User: A phenylalanine sits on a strand of my target site, which also includes acidic side chains and a proline followed by a glycine. The target is a fibronectin type-III domain of human interleukin-13 receptor subunit alpha-1.

Its sequence is: KPDPPHIKNLSFHNDDLYVQWENPQNFISRCLFYEVEVNNSQTETHNVFYVQEAKCENPEFERNVENTSCFMVPGVLPDTLNTVRIRVKTNKLCYEDDKLWSNWSQEMSIGKK

My starting minibinder, 67 residues long, is: SRRALRRAIMNFAVREYNRVRARYPGDRREYRREIRRLKRIQREALRAVDSFASPEEALAELRREVQ

Predicted complex (target, then binder):
Amino acid sequence: KPDPPHIKNLSFHNDDLYVQWENPQNFISRCLFYEVEVNNSQTETHNVFYVQEAKCENPEFERNVENTSCFMVPGVLPDTLNTVRIRVKTNKLCYEDDKLWSNWSQEMSIGKK
Amino acid sequence: SRRALRRAIMNFAVREYNRVRARYPGDRREYRREIRRLKRIQREALRAVDSFASPEEALAELRREVQ
């Protein structure tokens, strides 16, 4: 029953969408599984990525922000509106609680309508 | 339609990106090289979107380009 992740930043770099979020507090990072959903109504695409221990190299994002994760989505159209939301679950081997997904994070969008 | 063509190209690209990510989980050099290649293929297909007669034709061409 972790709290939803909090999306900190979305950024485009060379047609790649970089997503940075705060991990839920009081959880070991290797024990967390993320679902990153990217919706684009203009291309009618809905893509979901399953992510564990995500790191990415975006010079615009501050390095070493504590308790954060970063994921890169390649080949996104920056001239279209992309809406992102993220949820998290715990690994049952790490925690006694059931492997229930958190609620979705707030939606955050980037790109042009 | 042009919208359907763009959707087909984008969905194909996402599947290929996921396949590459699963294939090279710790090899950043090979991963980057393959991602660059797929990005080029995707970009060229989107630029030439009006040249495809159907989503099926676009997918057939994209499959040939990847393998």

How do they meet?

Expert: All structures and outcomes here are computed predictions, with no assay behind them. That phenylalanine is target Phe49, and the binder's first helix rests Val14 and Asn18 against it. Along the same helix, Arg3 and Arg7 pair with target Glu44, while Met10 lies against target Thr45 and Leu77. The second helix reaches target Asp16, Pro74 and Gly75.

User: Should N11L+Q42N go into the affinity-maturation round?

Expert: No; it is predicted to undermine binding severely. Binder Asn11 only grazes target Thr45 and Asn47, but binder Gln42 hydrogen-bonds to the backbone of target Gly75. Asparagine keeps the amide on a shorter side chain and may fall short of that backbone. The mutant has no reliable placement, however, and either mutation could be responsible. The starting design remains the incumbent.

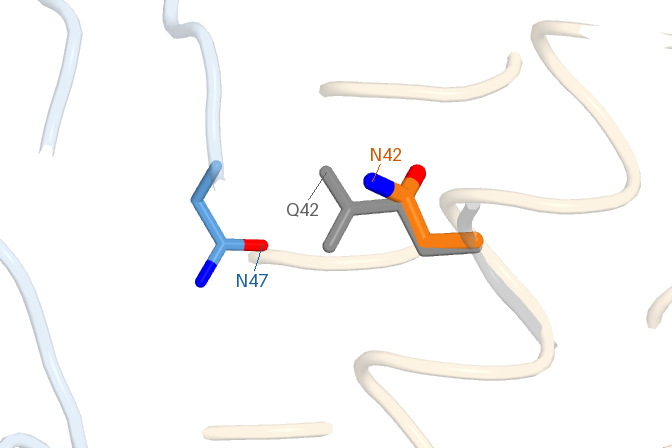
Q42N near target Asn47, with the old binder laid onto the new pose, the old side chain gray, the new one orange and the target's residues blue. Here and below, any dashes link polar atoms that lie close in one sampled model; the text goes by what most predictions agree on, which may be fewer bonds.

User: Up, down, or flat: binding after R6W+R7Y?

Expert: Down sharply, in the prediction. On the first helix, Arg6 just brushes target Leu77, whereas Arg7 forms a salt bridge with target Glu44. Tyrosine cannot supply that positive charge, which may be why no convincing complex emerges, though the bulky tryptophan could also interfere. Neither mutation is kept.

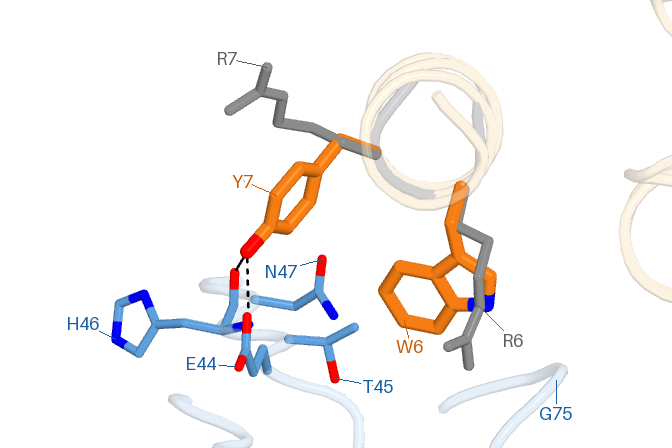
R6W+R7Y with target Glu44, Thr45, His46, Asn47 and Gly75, the old binder overlaid on the new pose.

User: Is the Y17F+R43H variant worth synthesizing if my goal is tighter binding?

Expert: Probably not; predicted binding looks unchanged. Without the hydroxyl, binder Phe17 still meets target Pro74 and adds Gly75, while His43 gives up the arginine's faint contact with target Asp15. Elsewhere, binder Lys39 pairs with Asp15 and binder Arg21 reaches target Phe49 and Tyr50, but binder Met10 leaves target Thr45. These changes may cancel. The incumbent stays.

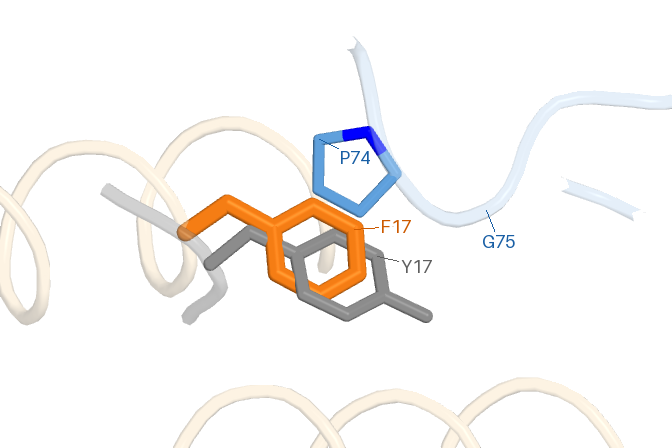
Y17F beside target Pro74 and Gly75.

User: Does V14Y+L46K reduce binding to the target?

Expert: Yes, it greatly reduces modelled binding, so both mutations are dropped. Binder Val14 sits against target Asn47 and Phe49, while Leu46, on the second helix, skims target Leu77. A tyrosine ring may crowd the strand, and lysine puts a charge near a hydrophobic side chain. With the mutant's position uncertain, both explanations are inferences.

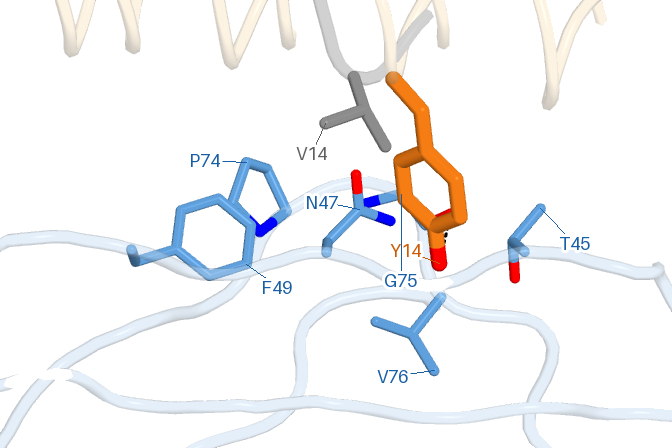
V14Y among target Thr45, Asn47, Phe49, Pro74, Gly75 and Val76.

User: Should R3T+K39I go into the maturation round?

Expert: No; expected binding falls steeply. Binder Arg3 pairs with target Glu44, and binder Lys39 with target Asp16. Threonine and isoleucine are shorter and uncharged, so each helix plausibly loses an electrostatic anchor. The design finds no dependable docking, and the starting sequence stands.

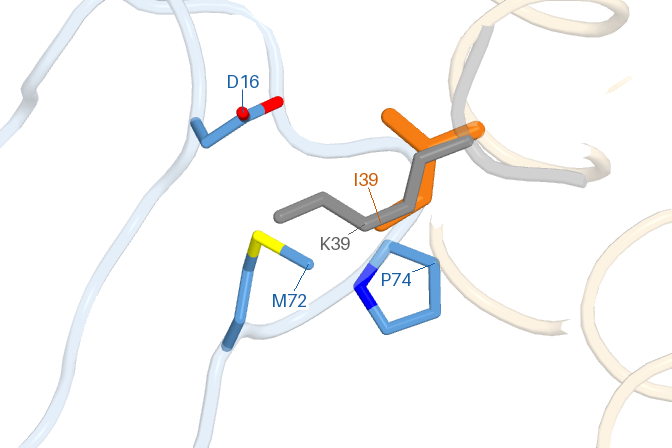
K39I with target Asp16, Met72 and Pro74, the old binder superimposed on the new pose.

User: Up, down, or flat after R6Y+Q42L?

Expert: Far down, by the computation, with no trustworthy bound arrangement. Binder Arg6 is peripheral, but leucine at binder position 42 has no amide to offer the backbone of target Gly75. Losing that hydrogen bond would also fit the earlier asparagine result, although neither design changes the glutamine alone. The incumbent is unchanged.

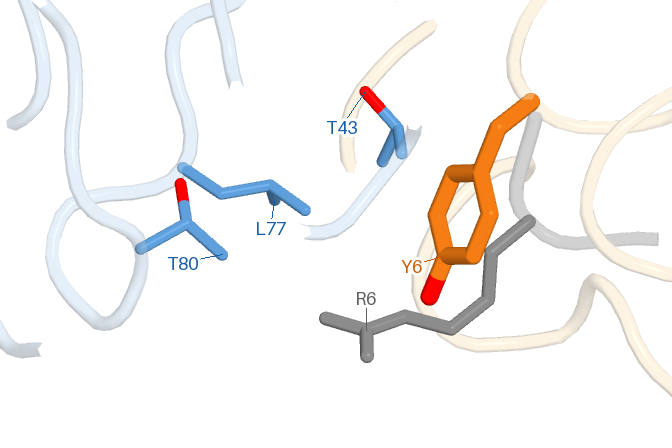
R6Y near target Thr43, Leu77 and Thr80.

User: Is R7L alone worth synthesizing?

Expert: No, it is predicted to bind far worse, and it is set aside. Binder Arg7 both lies against target Glu44 and complements its charge. Leucine offers only a shorter hydrocarbon, and the binder no longer settles into a credible position. This single mutation shows that the arginine matters, probably through its salt bridge.

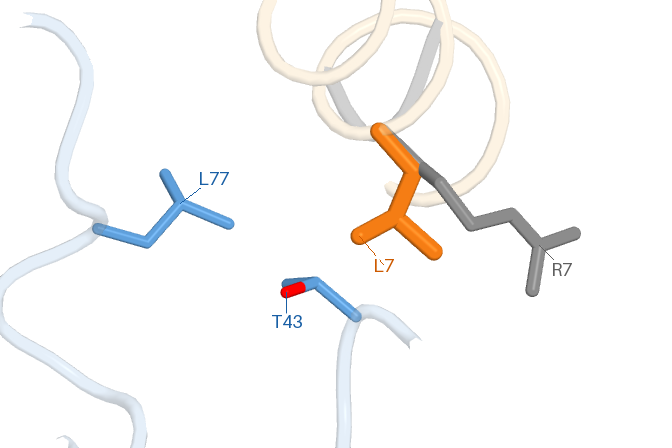
R7L with target Thr43 and Leu77, the old binder laid onto the new pose.

User: Does R6M+Y17F reduce binding?

Expert: No, it increases predicted binding, and this design becomes the incumbent. Binder Met6 lightly touches target Thr43 as well as Leu77, and binder Phe17 extends from target Pro74 to Gly75. Binder Arg7 also gains target Thr45, and binder Lys39 adds a salt bridge to target Asp15. Less polar side chains may suit the leucine and proline surfaces. Since Y17F gives no net gain alongside R43H, the credit belongs to this pair together.

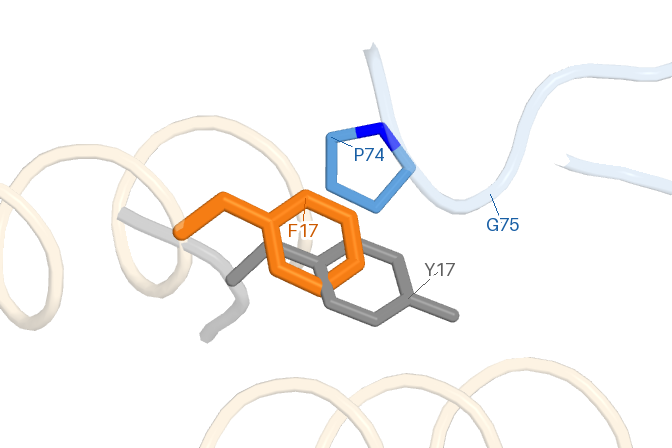
Y17F shown with target Pro74 and Gly75.

User: Should M10N+N11S join them in the maturation round?

Expert: No; it seems to undermine modelled binding badly. Binder Met10 spans target Thr45 and Leu77, and neighbouring Asn11 lies at the edge of target Thr45 and Asn47. A short polar asparagine probably cannot replace methionine's hydrophobic contact, and serine shortens the reach at position 11. No well-defined complex is available to separate those effects, and neither mutation carries forward.

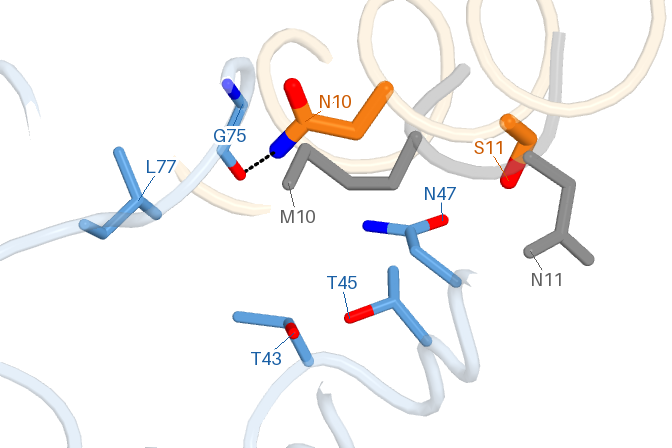
M10N+N11S with target Thr43, Thr45, Asn47, Gly75 and Leu77.

User: Up, down, or flat: binding after V14A+P55V?

Expert: Up, by a large predicted margin, making this the incumbent. Binder Ala14 keeps valine's contacts with target Asn47 and Phe49. Around it, Asn11 now hydrogen-bonds to target Asn47, Phe17 reaches target Phe49, and Asn18 bonds to the backbone of target Tyr50. A smaller side chain may let the helix sit closer. Position 55, on the third helix, has no stable target contact as proline or valine, but replacing proline could steady that helix, so either mutation may contribute.

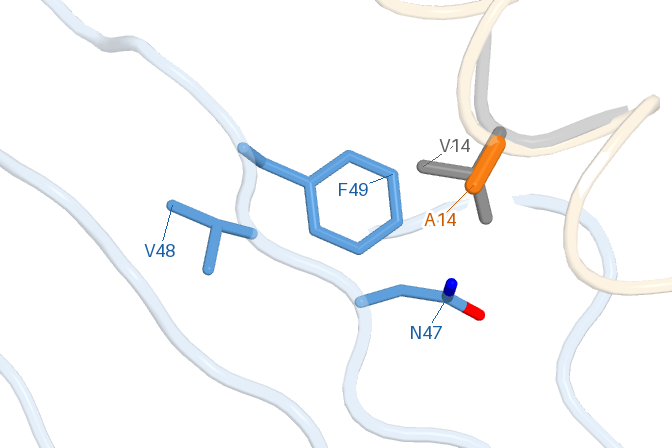
V14A beside target Asn47, Val48 and Phe49.

User: Is V20A worth synthesizing for tighter binding?

Expert: Yes, likely worth it, though the predicted gain is slight. Neither valine nor alanine at this first-helix position makes lasting contact with the target, so the contacts do not explain the change. V20A joins the incumbent.

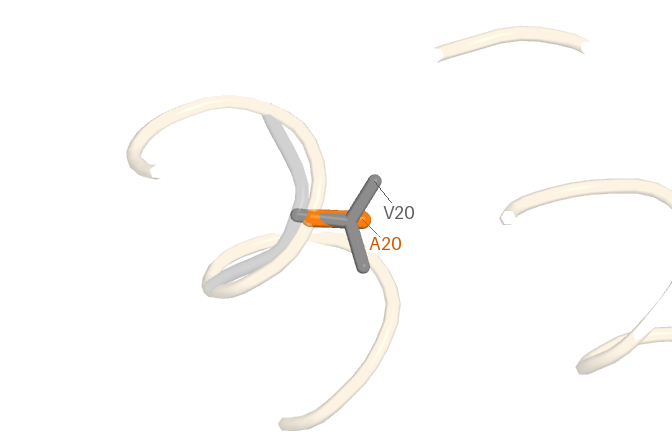
V20A, with no target residue near enough to draw.

User: Does R3Y+Q42Y reduce binding to the target?

Expert: Yes, it reduces computed binding heavily, and the incumbent holds. Tyrosine lacks the charge that binder Arg3 presents to target Glu44, and its rigid ring is unlikely to reproduce the bond from binder Gln42 to target Gly75. Either loss could explain why the design cannot be placed with confidence.

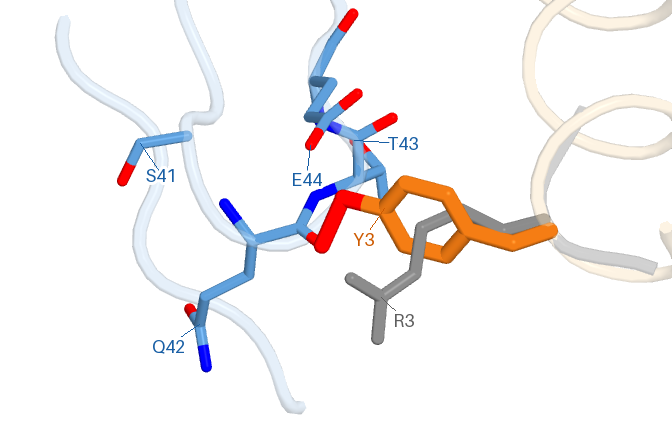
R3Y with target Ser41, Gln42, Thr43 and Glu44, the old binder overlaid on the new pose.

User: Should A14M+R21V go into the affinity-maturation round?

Expert: No; it is expected to weaken binding, so it is left out. Binder Met14 keeps target Asn47 but trades Phe49 for Val76, while binder Val21 retains target Phe71 and adds Phe49. The whole binder shifts, separating its Arg3 from target Glu44 and its Met6 from target Thr43. New hydrogen bonds reach the backbone of target Glu53 and Asn14, but binder Asp27 ends up near the like charge of target Glu57. The longer methionine may be what displaces the helix.

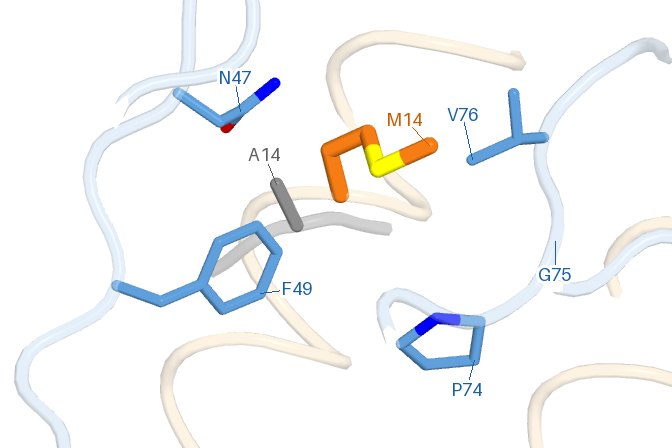
A14M among target Asn47, Phe49, Pro74, Gly75 and Val76.

User: Up, down, or flat after F17Y+R21I?

Expert: Flat, in the prediction. Binder Tyr17 covers target Phe49, Pro74 and Gly75 just as phenylalanine does, and binder Ile21 takes over arginine's contact with target Phe71. Binder Met10 also picks up target Thr45. This suggests that the ring at position 17 tolerates a hydroxyl and that position 21 can manage without a charge. The incumbent stays.

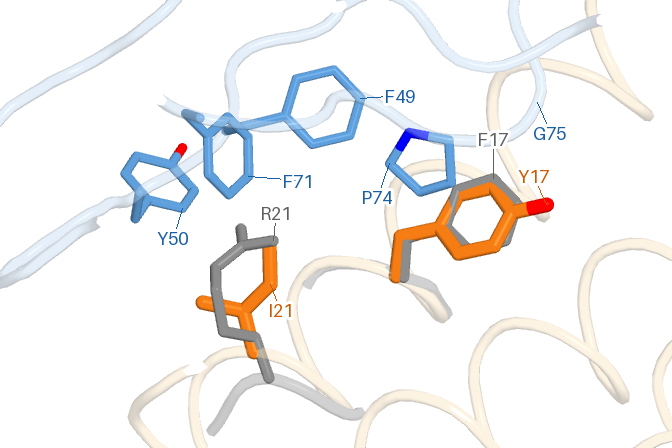
F17Y+R21I with target Phe49, Tyr50, Phe71, Pro74 and Gly75.

User: Is the Y24F+A53G variant worth making?

Expert: Probably not; modelled binding looks about the same. Both positions lie in binder loops and have no persistent target contact before or after. Binder Met6 loses its contact with target Thr43 at no evident net cost. Neither mutation is adopted.

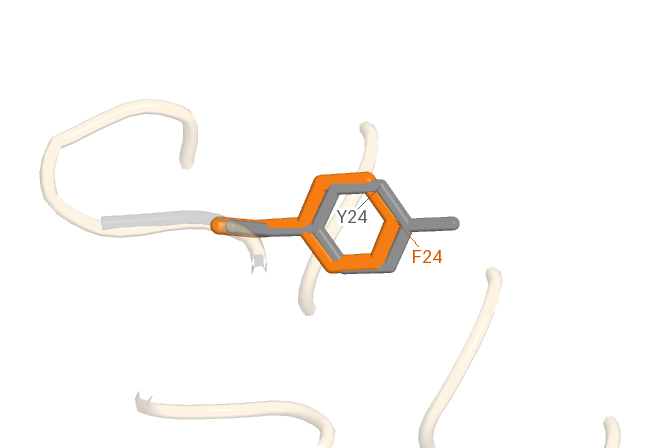
Y24F, with no target residue close enough to show.

User: Does A14V+R21I reduce binding?

Expert: No, predicted binding holds, and so does the incumbent. Binder Val14 meets target Asn47 and Phe49 as alanine does, and binder Ile21 keeps target Phe71. Binder Met10 gains target Thr45, while binder Asn18 and Lys39 lose target Phe49 and Asp15, respectively. Valine's return without a net penalty cautions against crediting alanine alone for the V14A+P55V gain.

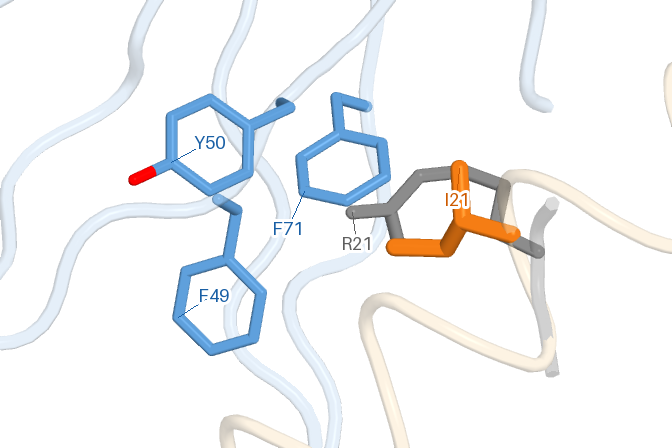
R21I near target Phe49, Tyr50 and Phe71.

User: Which design comes out best overall?

Expert: The one carrying R6M+V14A+Y17F+V20A+P55V. It is predicted to bind far better than the start, with a confidently modelled interface.

Its sequence is: SRRALMRAIMNFAAREFNRARARYPGDRREYRREIRRLKRIQREALRAVDSFASVEEALAELRREVQ

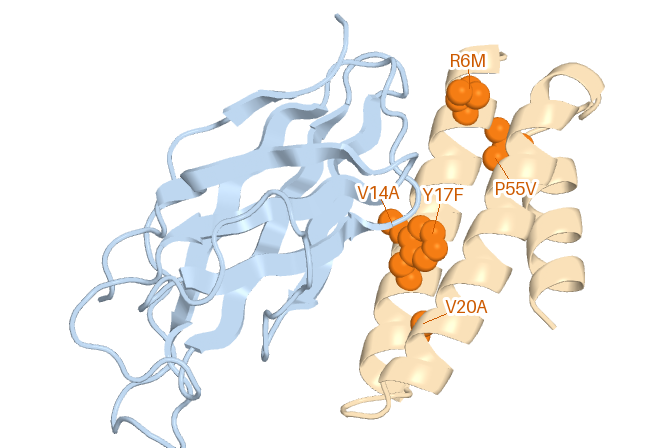
The whole final complex, target pale blue and binder pale orange, with side chains that differ from the start as orange spheres.

User: What does this target want from a binder?

Expert: The predictions favor positive charges facing the target's acids: binder Arg3 and Arg7 at target Glu44, binder Lys39 at target Asp15 and Asp16, and binder Arg43 at Asp15. The evidence is clearest for Arg7.

Between those charges, they favor hydrophobic contact, with binder Met10 against target Thr43 and Leu77, binder Ile35 against target Pro74, and an aromatic ring at binder position 17 over target Phe49, Pro74 and Gly75. Binder position 14 suits a compact alanine or valine, and position 21 accepts arginine or isoleucine against target Phe71. Binder amides supply the hydrogen bonds: Asn11 to target Asn47, Asn18 to the backbone of target Val48 and Tyr50, and Gln42 to the backbone of target Gly75.

The predictions disfavor removing the binder's charges at positions 3, 7 and 39, placing a short polar residue at 10, adding bulk beyond valine at 14, or replacing its Gln42. Except for Arg7, those warnings rest on paired mutations, so each position's share remains uncertain.